User: What chemical problem does this site on the DUF6378 domain-containing protein pose for a minibinder? These are the sequences.

Target: MPAPDYLRRAAEIMEERGKQYDKPEGERSMGKCVAAFNIVTGRDLTEADGWLLLQILKDVRQWQRPGFHLDSAEDCIAYAALKAEAKQREAACNAR

Starting binder: MSKEEEEKREKEAEVFAEFFIKEYFDDDDEIDEEDVKEAARDLSELLGMDEDFFYSIVKKILN

A model of the two together, with the target as the first chain:
């Protein structure tokens, strides 16, 4: 599959999953996930760090398995975009 | 650690583990015992937490 098609696929994934991630009371939001992680571990990860960790997770799975896993490649690209969005939002909050 | 603190820590662990586990397996249809062990190890190494603790959480979430 040509490289630009991966970008289009990632956008479709984000549109479908974005409805789930943007729910105010959604238990699966990355913000809630990272907050819980920080409580358990005593760390101070941000939402962008959470998306970074998922990117790493998907790359690790792709490299540890024989052949090619399309879902992992598409997910990694989608997570990169979500990471950028979260990082930009966090930087805007800190710029006050 | 009090009983309330232990219960809260376990609940919070389930919250973040559920999110990472679902993204880890994504659209995979078949998850066997080796997949569970691999996931627990990968998440433990990535997140810096106890592997046995993660294994118990992963099994609870997937069952």
């Amino acid at each position: 599959m040509p490289a630009p098609d991966y970008l289009r696929r990632a956008a479709e994934i984000m549109e479908e999953r974005g409805k789930q991630y943007d729910k105010p009371e959604g238990e699966r939001s990355m913000g809630k996930c990272v907050a819980a992680f920080n409580i358990v571990t005593g760390r101070d990860l941000t939402e962008a760090d959470g998306w970074l960790l998922l990117q790493i997770l998907k790359d690790v799975r792709q490299w540890q398995r024989p052949g090619f896993h399309l879902d992992s490649a598409e997910d990694c690209i989608a997570y990169a975009a979500l990471k950028a969005e979260a990082k930009q939002r966090e930087a805007a909050c800190n710029a006050r | 650690m009090s009983k309330e603190e232990e219960e809260k820590r376990e609940k919070e662990a389930e919250v973040f583990a559920e999110f990472f586990i679902k993204e880890y397996f994504d659209d995979d249809d078949e998850i066997d015992e080796e997949d569970v062990k691999e996931a627990a190890r990968d998440l433990s190494e990535l997140l810096g937490m106890d592997e046995d603790f993660f294994y118990s959480i992963v099994k609870k979430i997937l069952n």

Advisor: The site is mostly helical and mixes two kinds of surface. Target A36, F37, I39, V40, L53, L54 and L57 are hydrophobic, while R17, K58, R61, R65, D71 and D75 are charged. A binder has to cover the greasy part without burying charges that lack a partner. All the structures and binding effects here are computed by a prediction model, and none is measured in a laboratory.

User: What happens when the starting binder takes the swaps K22L and Y24P?

Advisor: Computed binding goes down sharply. Binder Y24, at the end of the first helix, lies against target L57 and R61 and makes a backbone hydrogen bond with R61, while binder K22 has no steady partner. The variant cannot be placed reliably. Proline removes the aromatic ring and may distort the helix, though the two swaps are not separated.

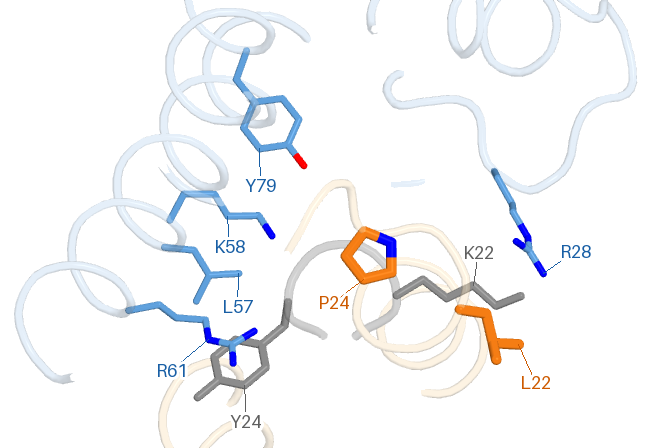
Y24P and K22L overlaid on the earlier pose near target L57, K58 and R61, with old side chains gray, new ones orange and target residues blue. Here and below, any dashes link polar atoms that lie close in one sampled model; a bond that most other predictions lack is treated as absent in the text.

User: And Y24W with L47H?

Advisor: This variant comes out far behind in the prediction, with no dependable pose. Tryptophan may be too bulky beside target L57 and R61. Alternatively, polar histidine may be a poor substitute for binder L47, which rests on target F37 from the second helix.

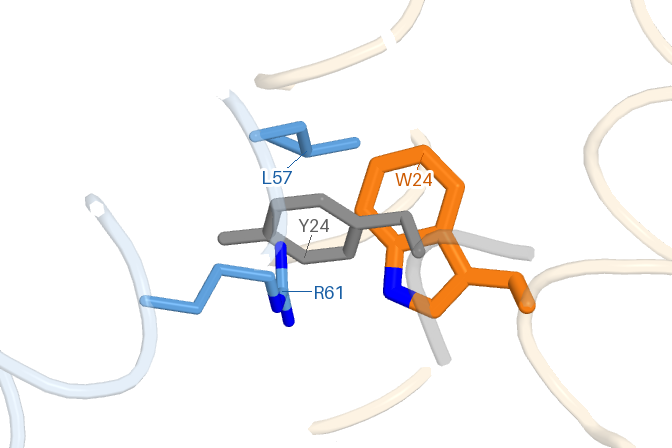
Y24W beside target L57 and R61.

User: What about E12F and L47D?

Advisor: The pair is predicted to impair binding severely, and its placement is uncertain. Binder E12, in the first helix, lies on target A36 and I39, where a ring might not fit. Aspartate at binder 47 would bring a charge up to hydrophobic target F37, which is usually costly.

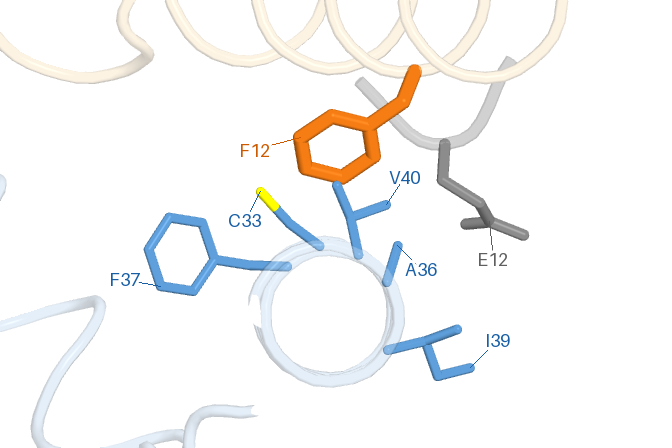
E12F with target A36, I39 and V40.

User: How do F19I, K22E and F25E fare?

Advisor: They are predicted to diminish binding greatly. Binder F19 reaches from the first helix across target Y21, R28, S29, M30, C33 and L54, and loop residue F25 only grazes target R61. The swaps remove both rings and add negative charge, but without a credible pose the cause stays open.

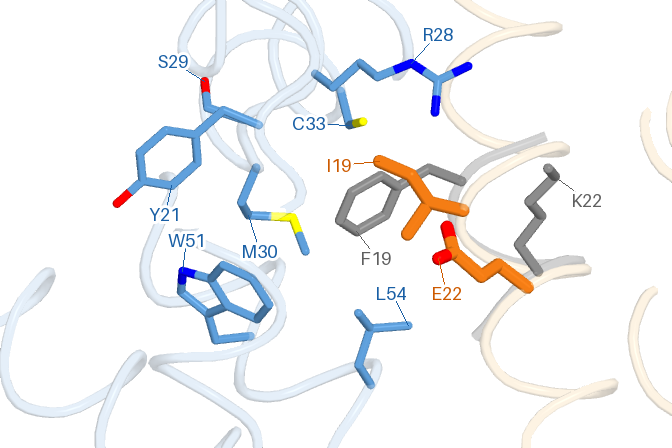
F19I and K22E near target Y21, R28, M30, C33 and L54.

User: What if F25E comes with F20L?

Advisor: Computed binding again drops steeply, and no trustworthy pose emerges. Binder F20, in the first helix, covers target C33, L53 and L54, a patch that leucine may fill less well. F25E is shared with the previous variant, so it is also a suspect.

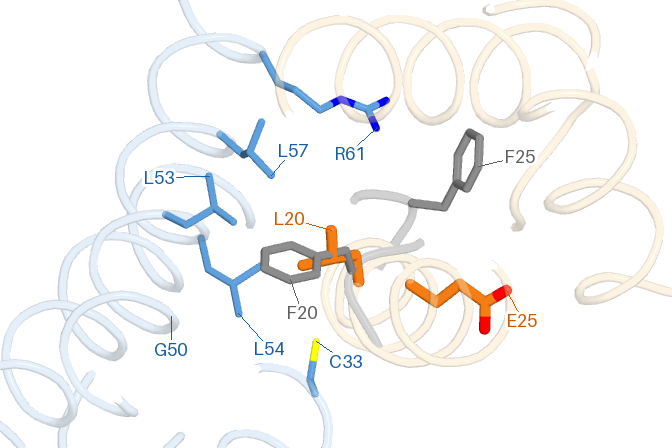
F20L and F25E with target C33, L53, L54 and R61.

User: And F16H with E23Y?

Advisor: That combination falls far behind in the prediction, and its position on the target is unresolved. Both swaps alter the first helix. Binder F16 nestles among target C33, A36, F37 and V40, nonpolar surroundings for histidine. Binder E23 forms a salt bridge with target R17 and hydrogen bonds with Y21 and Y79, a network that tyrosine probably cannot reproduce.

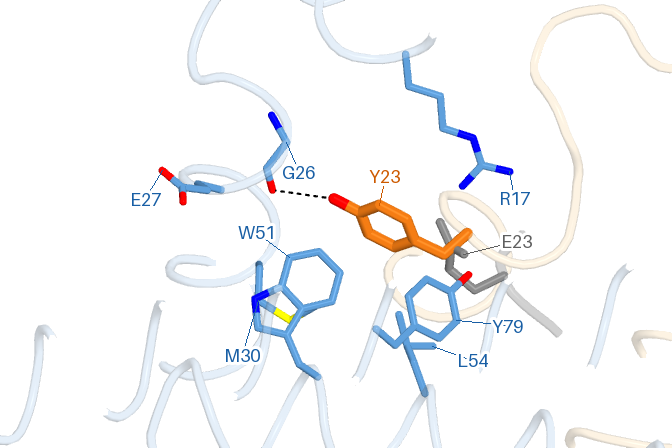
E23Y near target R17, L54 and Y79.

User: What do E12L, A13Y and L46D do?

Advisor: They are predicted to impair binding heavily, leaving no reliable pose. Binder L46, in the second helix, meets target L53, I56 and L57, where aspartate would plausibly be a buried charge. Binder A13 just brushes target V40, so tyrosine there, or leucine at binder 12, might also crowd the interface.

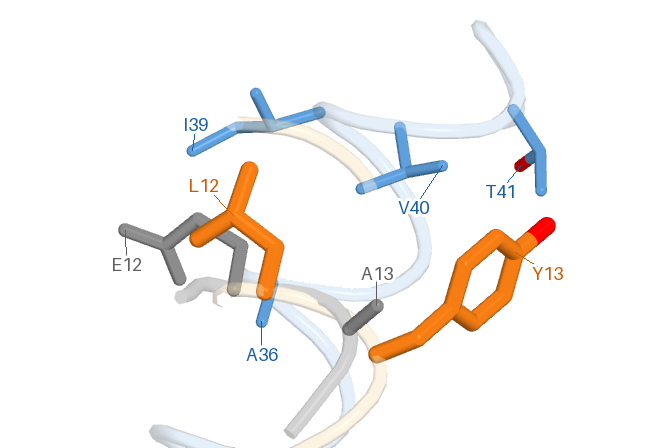
E12L and A13Y facing target A36, I39 and V40.

User: How about F20L, E23M and L47I?

Advisor: Computed binding goes down, and the pose is uncertain. Methionine cannot supply binder E23's salt bridge to target R17. The other swaps stay hydrophobic but reshape the side chains facing target L53, L54 and F37, so any of them could contribute.

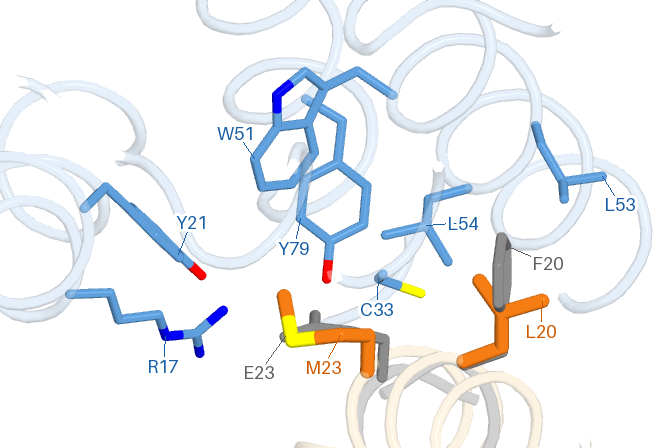
E23M and F20L among target R17, Y21, L53, L54 and Y79.

User: What about R9K with L43G?

Advisor: This pair is predicted to boost binding greatly, and the variant becomes the working design. Lysine at binder 9, in the first helix, touches target V40 as arginine does. Glycine at binder 43, in the second helix, gives up leucine's contact with target L57.

Elsewhere, binder K8 gains target I39 and binder L47 gains V40, while binder F20 leaves target L53 and L54 and binder L46 leaves I56. Removing bulk may let the helices settle differently, but the contacts do not clearly explain the gain, and neither swap is tested alone.

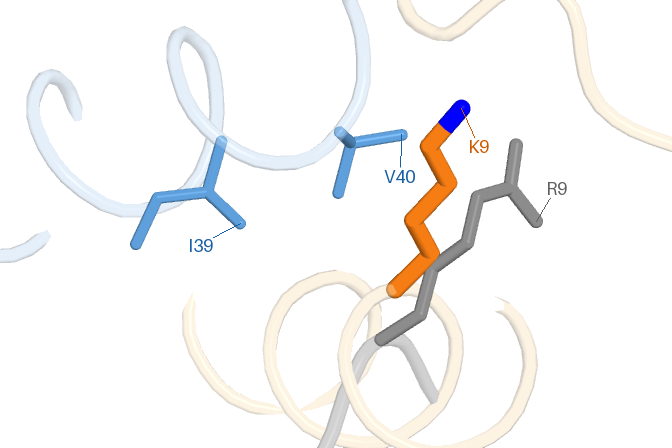
R9K beside target I39 and V40.

User: From there, what do E12N and F19V do?

Advisor: They are predicted to improve binding, and both join the working design. Asparagine at binder 12 keeps the contacts with target A36 and I39 while shedding a charge, which may suit that nonpolar surface. Valine at binder 19 retains only target C33 from phenylalanine's broad footprint.

Binder F16 now reaches target L53, and salt bridges form from binder E23 to target K58 and from binder E38 to target R61, perhaps through a closer fit. So the missing F19 ring is unlikely to explain the earlier F19I result by itself.

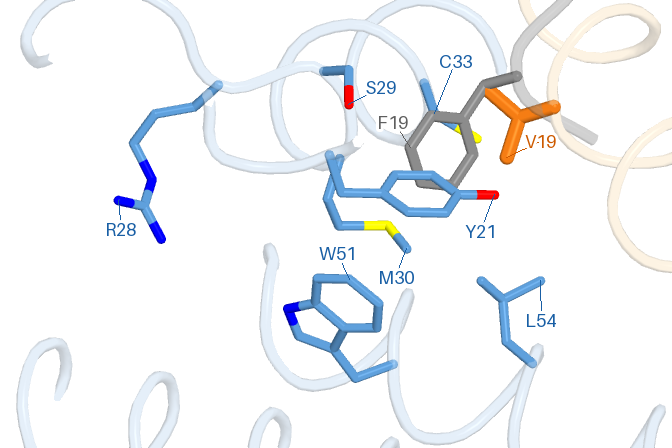
F19V near target M30, C33, W51 and L54.

User: And E38Y with L46F?

Advisor: The variant comes out behind the working design in the prediction. In the second helix, tyrosine at binder 38 trades the salt bridge with target R61 for a hydrogen bond to Q64. Phenylalanine at binder 46 touches target L53 just as leucine does. Binder E23 also loses its bridge to target K58, so poorer charge pairing is a plausible cause.

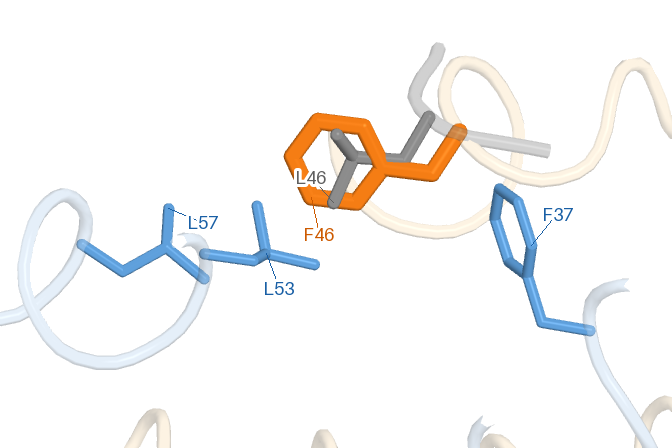
L46F with target F37, L53 and L57.

User: What about F16H and L47F?

Advisor: Computed binding falls a long way, with no convincing placement. In the working design, binder F16 contacts target C33, F37 and L53, and binder L47 contacts F37 and V40. Added polarity at one position or added bulk at the other could upset the packing around target F37.

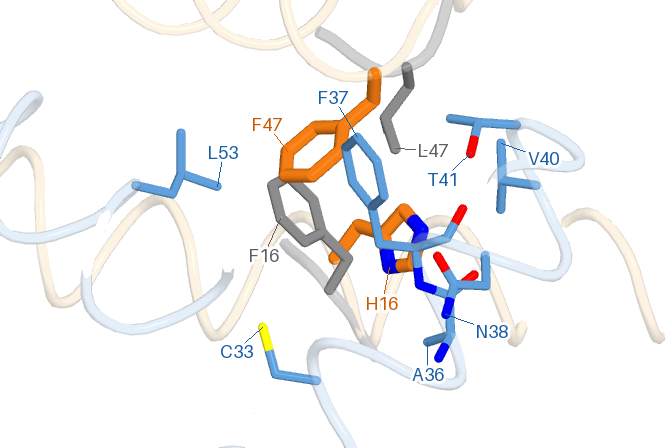
F16H and L47F overlaid on the earlier pose near target C33, F37, V40 and L53.

User: How do F16L, E38D and M49Q compare?

Advisor: They are predicted to diminish binding severely, and the pose is unreliable. Leucine lacks binder F16's broad aromatic face, and aspartate at binder 38 may be too short to reach target R61. Binder M49, in a loop, only skims target V40. No single swap can be blamed.

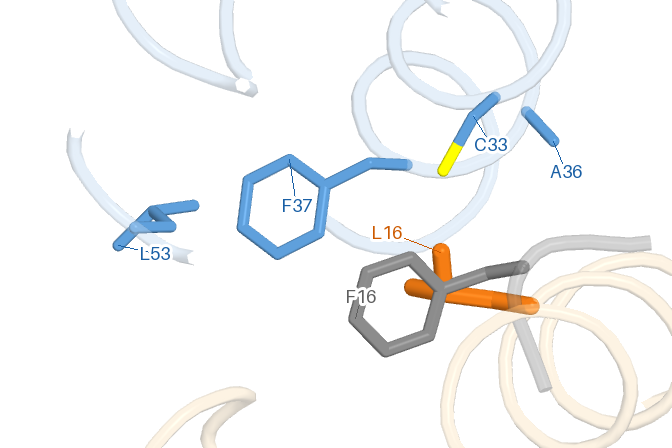
F16L among target C33, A36, F37 and L53.

User: And K9R with N12Y?

Advisor: These land far behind in the prediction. Arginine at binder 9 hydrogen bonds to the backbone of target V40, which lysine only grazes in this comparison, and tyrosine at binder 12 keeps target A36 and I39. However, binder F16 loses target L53, and binder D26 loses a salt bridge to target R65. The larger side chains may nudge the binder out of position, consistent with the earlier bulky swaps at binder 12.

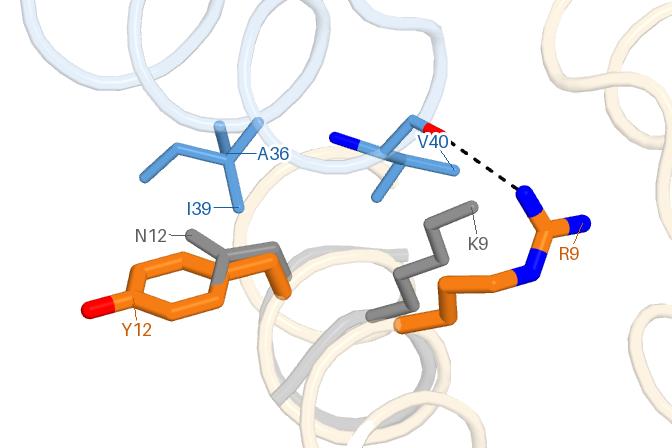
N12Y and K9R against target A36, I39 and V40.

User: What about K8E, D27P and D28G?

Advisor: Computed binding goes up, and all three enter the working design. Glutamate at binder 8, in the first helix, touches target I39 as lysine does. Neither loop aspartate has a steady partner, and glycine at binder 28 gains none, but proline at binder 27 rests against target D71. Binder D26 also meets D71, and binder D42 hydrogen bonds to target Q64. A reshaped, less acidic loop may suit target D71, though the swaps share the credit.

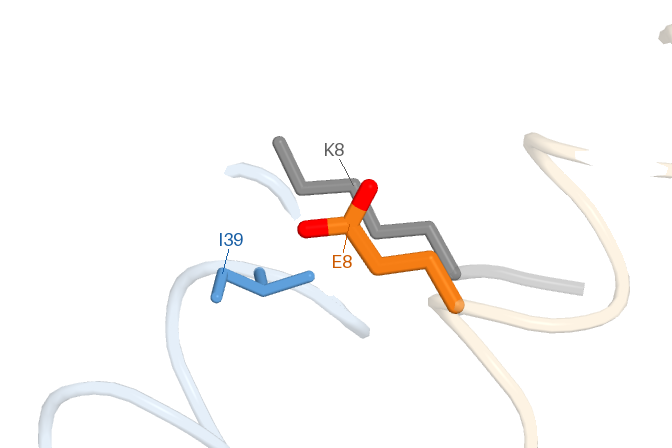
K8E beside target I39.

User: How do V15I, E23A and E33D fare?

Advisor: They are predicted to impair binding. Alanine at binder 23 keeps its contact with target L54 and the backbone hydrogen bond with K58, but loses the K58 salt bridge and the hydrogen bonds to Y21 and Y79. Binder D26 picks up K58, apparently without compensating. Isoleucine at binder 15, in the first helix, touches target K32 as well as A36, while binder 33 has no steady contact either way.

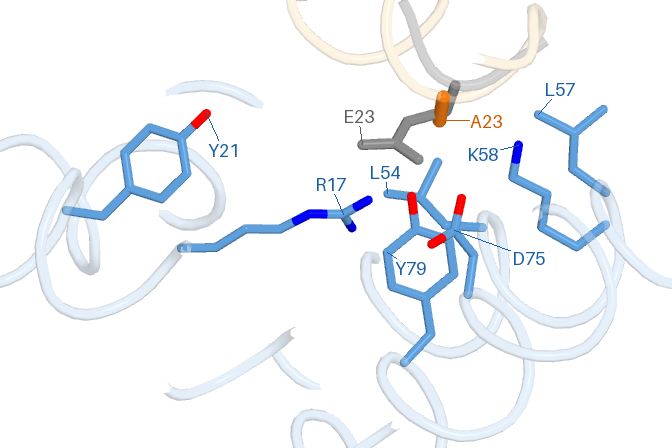
E23A near target Y21, L54, K58 and Y79.

User: And V15I with S44K?

Advisor: The variant comes out far behind in the prediction. Here isoleucine loses valine's contact with target A36 and merely brushes C33. Binder 44, in the second helix, has no steady partner before or after. Binder K9 slips off target V40, and binder D42 loses target Q64. Because isoleucine keeps A36 in the previous variant, S44K may be acting indirectly, but the contacts cannot settle that.

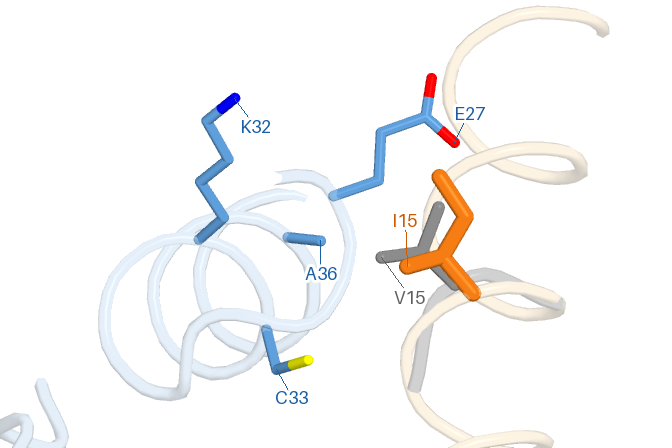
V15I with target K32, C33 and A36.

User: What about E7K with E23A?

Advisor: Computed binding goes down. Binder 7, in the first helix, makes no steady contact as either residue. Alanine again gives up the side-chain links to target Y21, K58 and Y79, and binder F16 and V19 lose target L53 and L54, respectively. The repeated pattern suggests that binder E23 helps anchor the helix, although E23A is never tested alone.

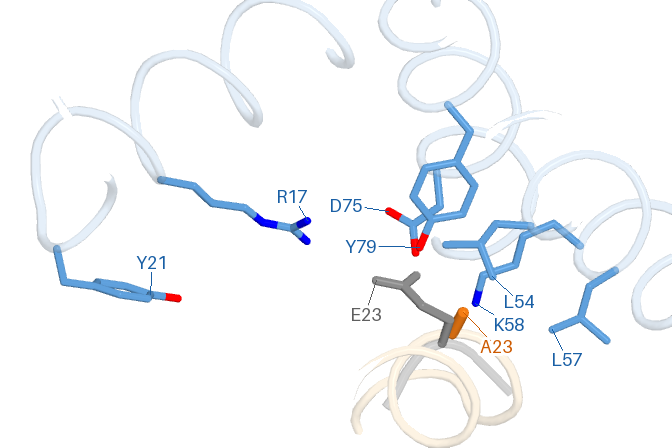
E23A facing target Y21, K58, D75 and Y79.

User: Which design is best overall?

Advisor: The working design carrying K8E, R9K, E12N, F19V, D27P, D28G and L43G. It is predicted to bind far better than the start, with a confidently modelled interface.

Final binder: MSKEEEEEKEKNAEVFAEVFIKEYFDPGDEIDEEDVKEAARDGSELLGMDEDFFYSIVKKILN

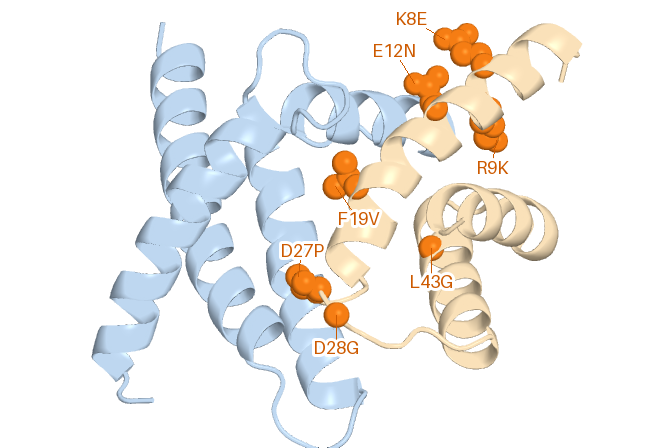
The final complex, with the target pale blue, the binder pale orange and the side chains that differ from the start as orange spheres.

User: So what does this target want from a binder?

Advisor: The predictions favor a hydrophobic center, with binder F16, L46 and L47 around target F37, L53 and V40, and binder F20 and Y24 on target L57. They favor compact side chains at binder N12, V15 and V19, along target A36, I39 and C33, and glycine at binder 43.

At the polar edge, they favor glutamate at binder 23 for target Y21, K58 and Y79, glutamate at binder 38 for target R61, and a loop that offers D26 and D29 to target R65 and P27 to target D71.

They disfavor charged or polar groups in the hydrophobic center, bulky residues at binder 12, and the loss of either glutamate. Because every variant combines swaps, each preference for a single position remains an inference.